# Designing an antibody Fv against a STAS/SEC14 domain-containing protein

The target is a STAS/SEC14 domain-containing protein, or possibly one domain of it: MLTIIPDLPDHIFGVRASGEVTKDDLQQVLLPGLEKQSEQYKEIYYLLVLETDVQNFTAGAWIQDLIAGIKHLTEWKKIAIVTDQQAVEKFTDIFSYISPGEAKGYKLSELPIAIGWLSHKA

The starting Fv, with VH and VL each numbered sequentially: VH: QVQLVQSGAEVKKPGASVKVSCKAFGYTFTKHKIHWVRQAPGQGLEWVGWIKPEDGNTNYAQKFQGRVTMTRDTSISTAYMELSRLRSDDTAVYYCARPKTGKNRKDIWGQGTMVTVSS VL: DIQMTQSPSSVSASVGDRVTIACRASESIYFFLNWYQQRPGKAPQLLIYAADRLESGVPSRFSGSGSGTDFTLTINSLQPEDFATYYCQQLEDYPYTFGGGTKLEIK

Co-folded model of the target and the binder:
Amino acid sequence: MLTIIPDLPDHIFGVRASGEVTKDDLQQVLLPGLEKQSEQYKEIYYLLVLETDVQNFTAGAWIQDLIAGIKHLTEWKKIAIVTDQQAVEKFTDIFSYISPGEAKGYKLSELPIAIGWLSHKA
Amino acid sequence: QVQLVQSGAEVKKPGASVKVSCKAFGYTFTKHKIHWVRQAPGQGLEWVGWIKPEDGNTNYAQKFQGRVTMTRDTSISTAYMELSRLRSDDTAVYYCARPKTGKNRKDIWGQGTMVTVSS
Amino acid sequence: DIQMTQSPSSVSASVGDRVTIACRASESIYFFLNWYQQRPGKAPQLLIYAADRLESGVPSRFSGSGSGTDFTLTINSLQPEDFATYYCQQLEDYPYTFGGGTKLEIK
């Protein structure tokens, strides 16, 4: 399940993932939200919170689906992945390799720090 | 100019350890991982692992787990790779690299450090 | 570990030839594949990232294609400076394994 995180600075799009994340979640929540940010700001600041109970997370599959839905890799400025899962390092490696933007991982306890980092526009 | 400069060639006996240094110039050392890759004479490339200079976190290929230690000193922008209990098949050129980050930041490789293990 | 199989292990070609090098992954790596060129006595240099994206400063005669498990590097008009060894590397999962290499030799 993906839910939009409320009360973020306007330039930041954030989602919280819990349990099973489906193709419908990606198509109905994630991709429309990112497309709206791209259309309005031409820059993407993205917050992904992966709860401890998230199942079937694979960094490569997530990045491939994300890139397939968003045509403008150069618009990606910052991505913060907030999770206690070890997969975060693979996600940030792959993202940093293919995008001019920055990717950082944070622990769940560090969520306010991640939001602070995203709030400073590149 | 962005570059990585490695320590000089080493000759070691089996069972010894070697520590190779990799000093970064021209960029913010703590913002980018340093990868280590080796190449035995006449052979292909082999990924050893990486270090994240910001926090010292590492990831090693399983083949090297227990024999390799990667460290860094952020005050002098230098990464280190130490390989212990050396064998003759550890003879190789050892490279450090800053991988590509985005379209505008190319990968940067050190010049390589030849480590020869012979009795 | 994800195994990367390159073929051929060597190829003999003349200036002006078209050369194709294959790389196969033991499981899907999506498009997370790099190609490197290594000239004798030098460190590797990135040619292509994300399977088909040309690194800045790399001549347009180089191209990459493929996704999933099957990938190809093509050199369309071989030049004298292209005689080198070529490696693929997957970046999907640790360890970030390389292919065995393809040595391109002058005929």

Every structure and outcome here is a computational prediction, and none has been confirmed by experiment.

## 1. VL Y30R

What happens when arginine replaces Tyr30 in CDR-L1?

Prediction: The change is predicted to destabilize the complex. The tyrosine lies against Gly60, Ala61 and Gln64 of a target helix, whereas the variant cannot be placed reliably. A flat ring probably covers this patch better than a flexible, charged chain.

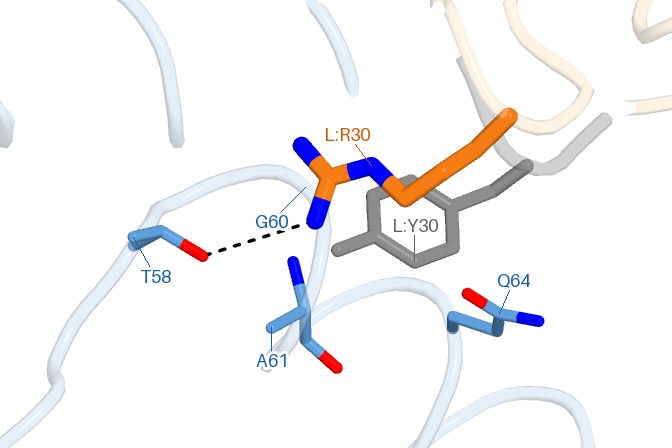
VL Y30R, with the old side chain gray, the new one orange, and target Thr58, Gly60, Ala61 and Gln64 blue. These views use one predicted model apiece and draw its polar contacts as dashes; the text follows the consensus of the predictions, so the two can differ.

## 2. VL D93Y

How does tyrosine fare in place of Asp93 in CDR-L3?

Prediction: It comes out behind. VL Asp93 forms a salt bridge with target Lys90, which neutral tyrosine cannot reproduce. The variant has no dependable modelled arrangement, so the lost charge pairing is only a likely cause.

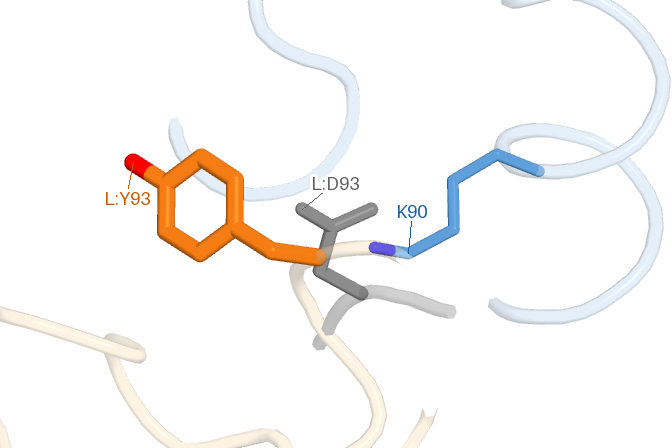
VL D93Y beside target Lys90.

## 3. VL Y96F

What follows from removing the hydroxyl of Tyr96 in CDR-L3?

Prediction: This is computed to be unfavorable. The tyrosine both touches target Asp93 and hydrogen-bonds to it. With phenylalanine the binding geometry becomes uncertain, suggesting that the ring alone is insufficient beside this carboxylate.

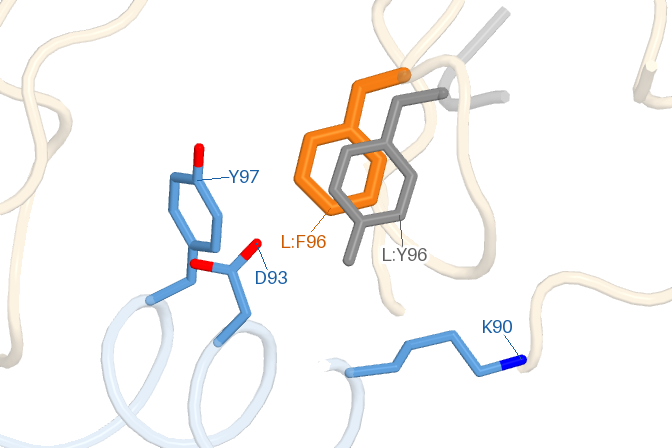
VL Y96F with target Lys90, Asp93 and Tyr97.

## 4. VL Y30D

What does a negative charge do at position 30 of CDR-L1?

Prediction: It brings a predicted loss, and the starting sequence remains the working design. No trustworthy placement emerges to replace tyrosine's contacts with target Gly60, Ala61 and Gln64. Since either charge falls behind, the missing ring is the simplest explanation.

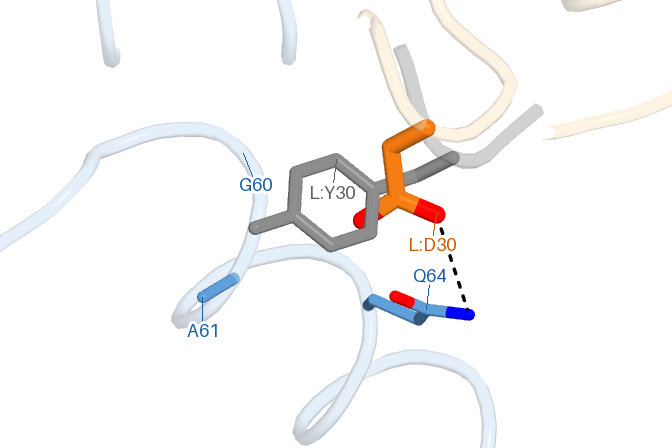
VL Y30D with target Gly60, Ala61 and Gln64.

## 5. VH R105P

What is the effect of proline in place of Arg105 in CDR-H3?

Prediction: It is predicted to stabilize the complex and enters the working design. Neither residue contacts the target consistently, but the interface shifts. Target Tyr97 leaves VH Pro99 and Lys100, meets VL Phe32 and hydrogen-bonds to the VL Ala50 backbone. VL Asp93 settles against target Lys90, while VH Gly102 loses its backbone bond to target Ser99. Proline may act indirectly by restricting the loop's shape.

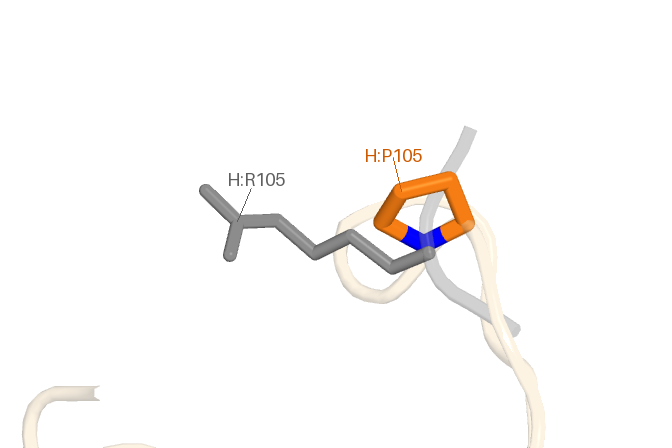
VH R105P, with the old binder laid onto the new pose and no target residue close enough to draw.

## 6. VL F31Q

How does glutamine compare with Phe31 in CDR-L1?

Prediction: It comes out ahead and is kept. Phenylalanine rests against target Gln64, Ile67 and Ile98, while glutamine only grazes Gln64 and Ile67. The contacts do not explain the gain, though a polar side chain might suit a partly exposed position.

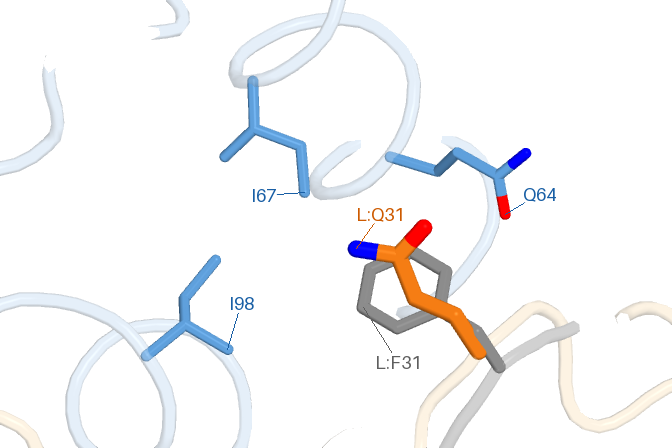
VL F31Q with target Gln64, Ile67 and Ile98.

## 7. VL Y49M

What happens when framework Tyr49 becomes methionine?

Prediction: The result is a predicted gain, which is carried forward. Tyrosine hardly reaches target Tyr97, but methionine fits against its ring. The VL Leu33 backbone also gains a hydrogen bond to Tyr97, and VL Arg53 contacts target Ile98 and bonds to its backbone, although VL Tyr30 leaves target Thr58. Flexible, nonpolar methionine may let Tyr97 seat more snugly.

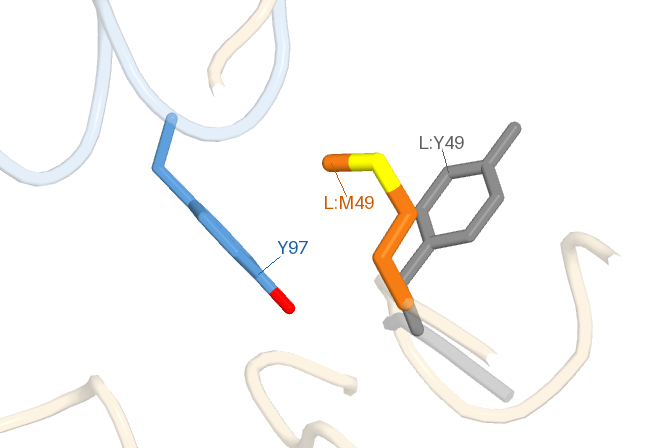
VL Y49M beside target Tyr97.

## 8. VL Q31I

What does isoleucine do in place of Gln31 in CDR-L1?

Prediction: It is computed to be unfavorable. Glutamine now brushes target Gln64, Ile67 and Ile98. Isoleucine's backbone hydrogen-bonds to Gln64, and VL Glu92 bonds to the target Gly60 backbone. However, the hydrogen bonds from VL Leu33 to target Tyr97 and VL Arg53 to target Ile98 disappear, which may outweigh those additions.

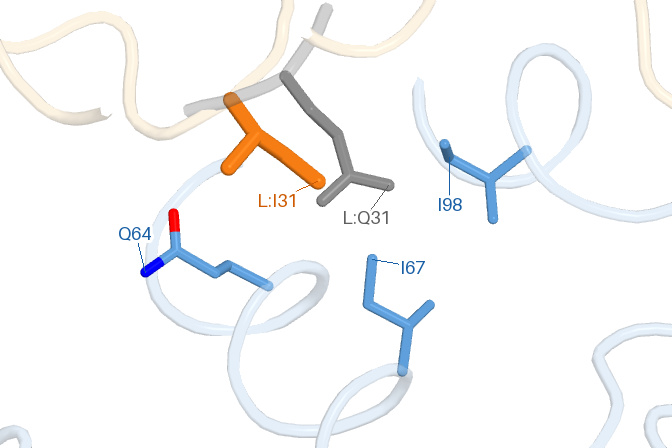
VL Q31I with target Gln64, Ile67 and Ile98.

## 9. VL F32P

How does the complex respond to proline at Phe32 in CDR-L1?

Prediction: The change is predicted to be severely damaging. Phenylalanine spans target Gly60, Ile94, Tyr97 and Ile98, but proline reaches only Ile94. Tyr97 regains VH Pro99 while losing contacts with VH Gly102, VL Leu33 and VL Asn34. Removing the aromatic ring probably dismantles part of the pocket around Tyr97.

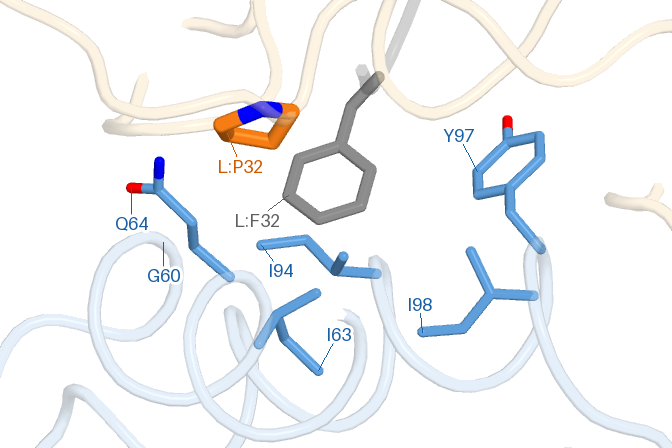
VL F32P with target Gly60, Ile63, Gln64, Ile94, Tyr97 and Ile98.

## 10. VH G102I

What comes of replacing Gly102 in CDR-H3 with isoleucine?

Prediction: A large predicted loss follows. Glycine makes backbone-to-backbone hydrogen bonds with target Ser96 and Tyr97. Isoleucine keeps only the Ser96 bond and leans on target Ile98, Ser99 and Pro100, while VL Arg53 loses its packing against Ile98. The bulk may obstruct a close backbone approach that glycine allows.

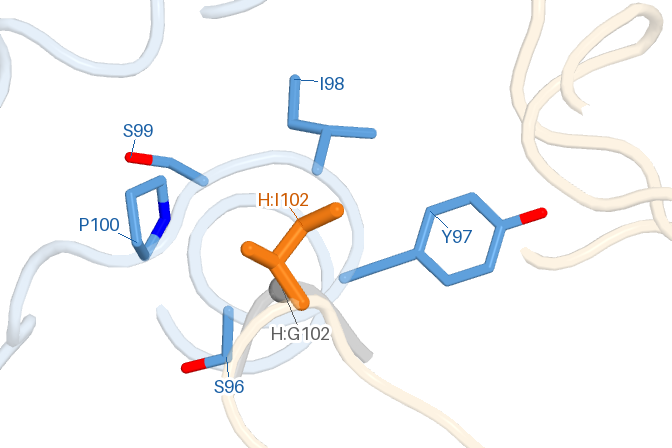
VH G102I with target Ser96, Tyr97, Ile98, Ser99 and Pro100.

## 11. VL F32L

How does leucine compare with Phe32 in CDR-L1?

Prediction: It comes out far behind. Phenylalanine's contacts with target Gly60, Ile94, Tyr97 and Ile98 give way to a complex too uncertain to interpret. Hydrophobicity alone seems insufficient without the ring's broad, flat face.

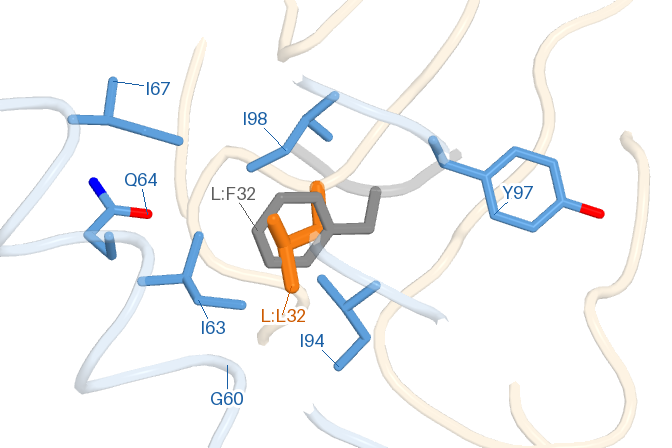
VL F32L with target Gly60, Ile94, Tyr97, Ile98 and their neighbors.

## 12. VL E92K

What does reversing the charge of Glu92 in CDR-L3 do?

Prediction: It is predicted to destabilize the complex greatly. Glutamate skims target Thr58, Gly60, Lys90 and Ile94, and lysine skims only Lys90 and Ile94. Packing is lost between VL Phe32 and target Gly60, and between VL Arg53 and target Ile98. Repulsion from Lys90 is a plausible cause, since charges interact without close contact.

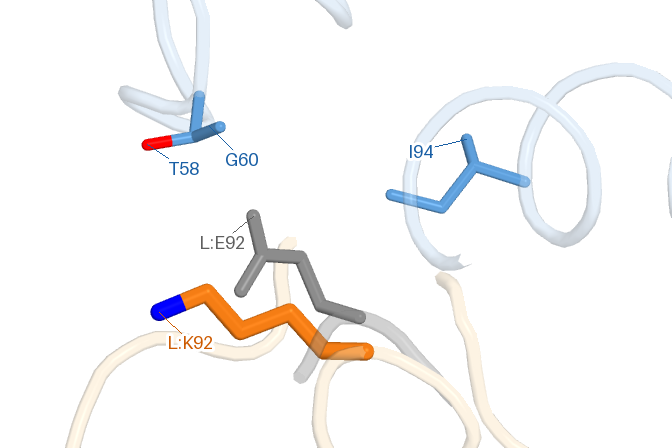
VL E92K with target Thr58, Gly60 and Ile94.

## 13. VL Q31V

How does valine fare in place of Gln31 in CDR-L1?

Prediction: It is computed to be strongly unfavorable. A backbone hydrogen bond to target Gln64 replaces glutamine's faint contacts. VH Lys33 gains contacts with target Glu89, and VH Pro99 with target Tyr97, but VH Gly102 loses its bonds to target Ser96 and Tyr97, and VH Lys103 leaves target Pro100. Valine and isoleucine both branch near the backbone, which may shift how the Fv sits.

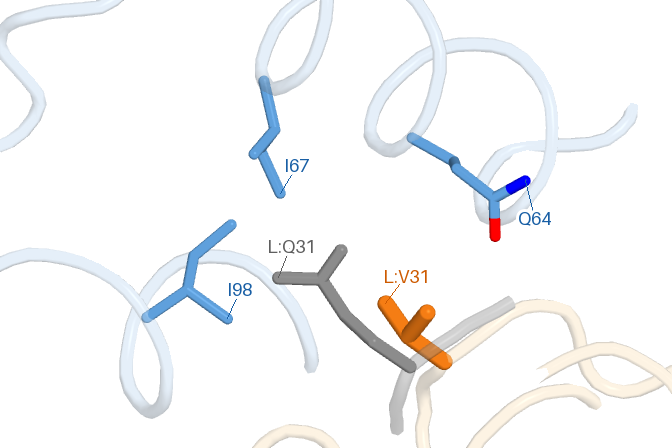
VL Q31V with target Gln64, Ile67 and Ile98.

## 14. VL F32H

What happens when histidine replaces Phe32 in CDR-L1?

Prediction: This is predicted to be highly damaging, and the variant's position on the target is unresolved. Histidine's smaller, more polar ring probably suits the nonpolar patch of target Gly60, Ile94, Tyr97 and Ile98 less well than phenylalanine does.

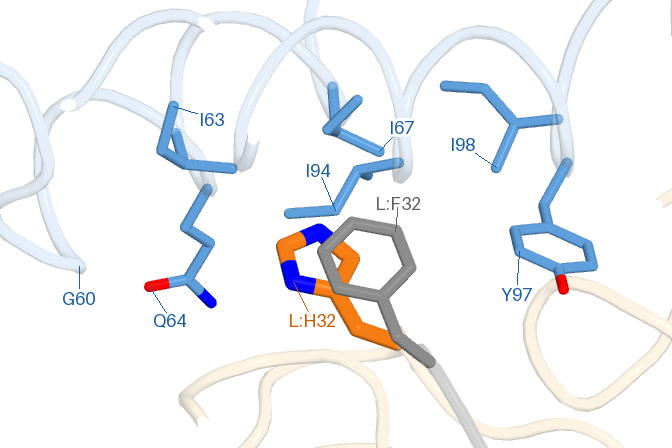
VL F32H with target Gly60, Ile94, Tyr97, Ile98 and their neighbors.

## 15. VH W50L

What is the effect of leucine at framework Trp50?

Prediction: It is predicted to be tolerated, with no clear difference, so tryptophan stays. Tryptophan lies against target Glu89, whereas leucine makes no lasting contact. VL Leu33 and Tyr96 lose hydrogen bonds and VL Arg53 loses packing, but a new salt bridge between VL Glu92 and target Lys90 may compensate.

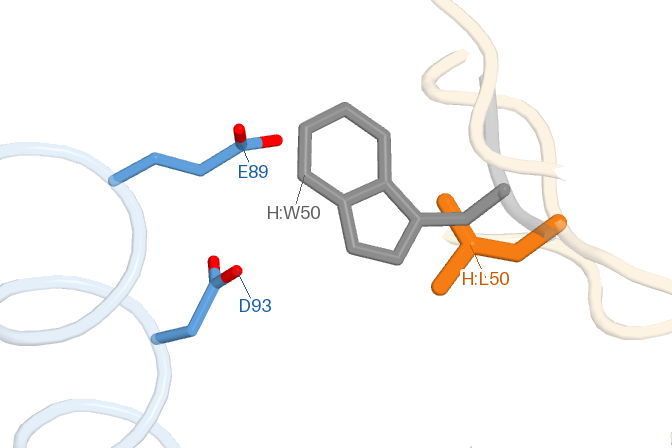
VH W50L with target Glu89 and Asp93.

## 16. VL F32Y

What follows from adding a hydroxyl to Phe32 in CDR-L1?

Prediction: The variant comes out about level, and the working design keeps phenylalanine. Tyrosine preserves the contacts with target Gly60, Ile94, Tyr97 and Ile98 and adds hydrogen bonds to the backbones of target Gly60 and Gln64. These may merely repay the cost of taking the hydroxyl out of water.

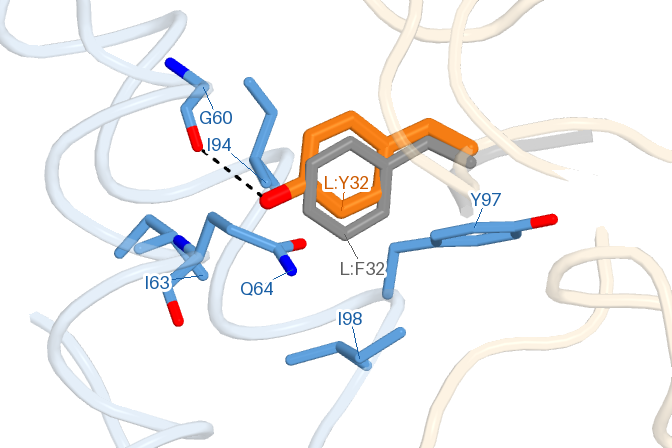
VL F32Y with target Gly60, Ile63, Gln64, Ile94, Tyr97 and Ile98.

## What the predictions favor

The best design carries VH R105P + VL F31Q + VL Y49M: VH: QVQLVQSGAEVKKPGASVKVSCKAFGYTFTKHKIHWVRQAPGQGLEWVGWIKPEDGNTNYAQKFQGRVTMTRDTSISTAYMELSRLRSDDTAVYYCARPKTGKNPKDIWGQGTMVTVSS VL: DIQMTQSPSSVSASVGDRVTIACRASESIYQFLNWYQQRPGKAPQLLIMAADRLESGVPSRFSGSGSGTDFTLTINSLQPEDFATYYCQQLEDYPYTFGGGTKLEIK

It comes out far ahead of the start in the prediction, with moderate confidence in its modelled interface.

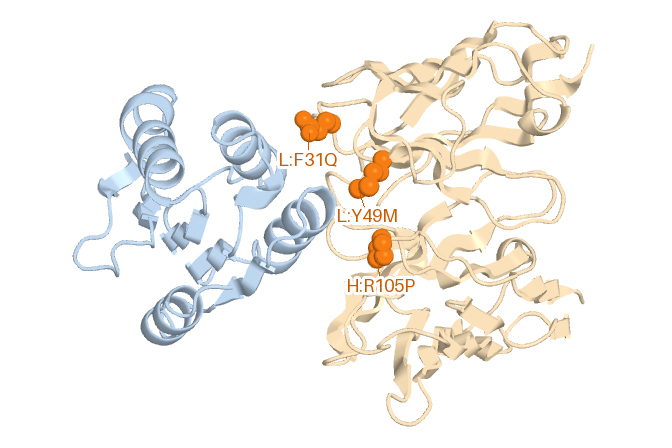
The final complex, with the target pale blue, the binder pale orange and the changed side chains as orange spheres.

The modelled interface centers on target Tyr97, surrounded by VL Phe32, Asn34, Met49 and Leu91 and hydrogen-bonded by nearby backbone groups. The predictions favor a six-membered aromatic ring at VL 32, methionine over tyrosine at VL 49, and glycine at VH 102. They also favor glutamine at VL 31 and proline at VH 105, despite little or no direct contact.

Around this center, they favor VL Tyr30 against the helix at target Gly60, and complementary partners for the target's charges: VL Asp93 for Lys90, the VL Tyr96 hydroxyl for target Asp93, and presumably VH Lys33, never varied, for target Glu89 and Asp93. VH 50 accepts either tryptophan or leucine.

They disfavor charge at VL 30, isoleucine or valine at VL 31, proline, leucine or histidine at VL 32, lysine at VL 92, and bulk at VH 102.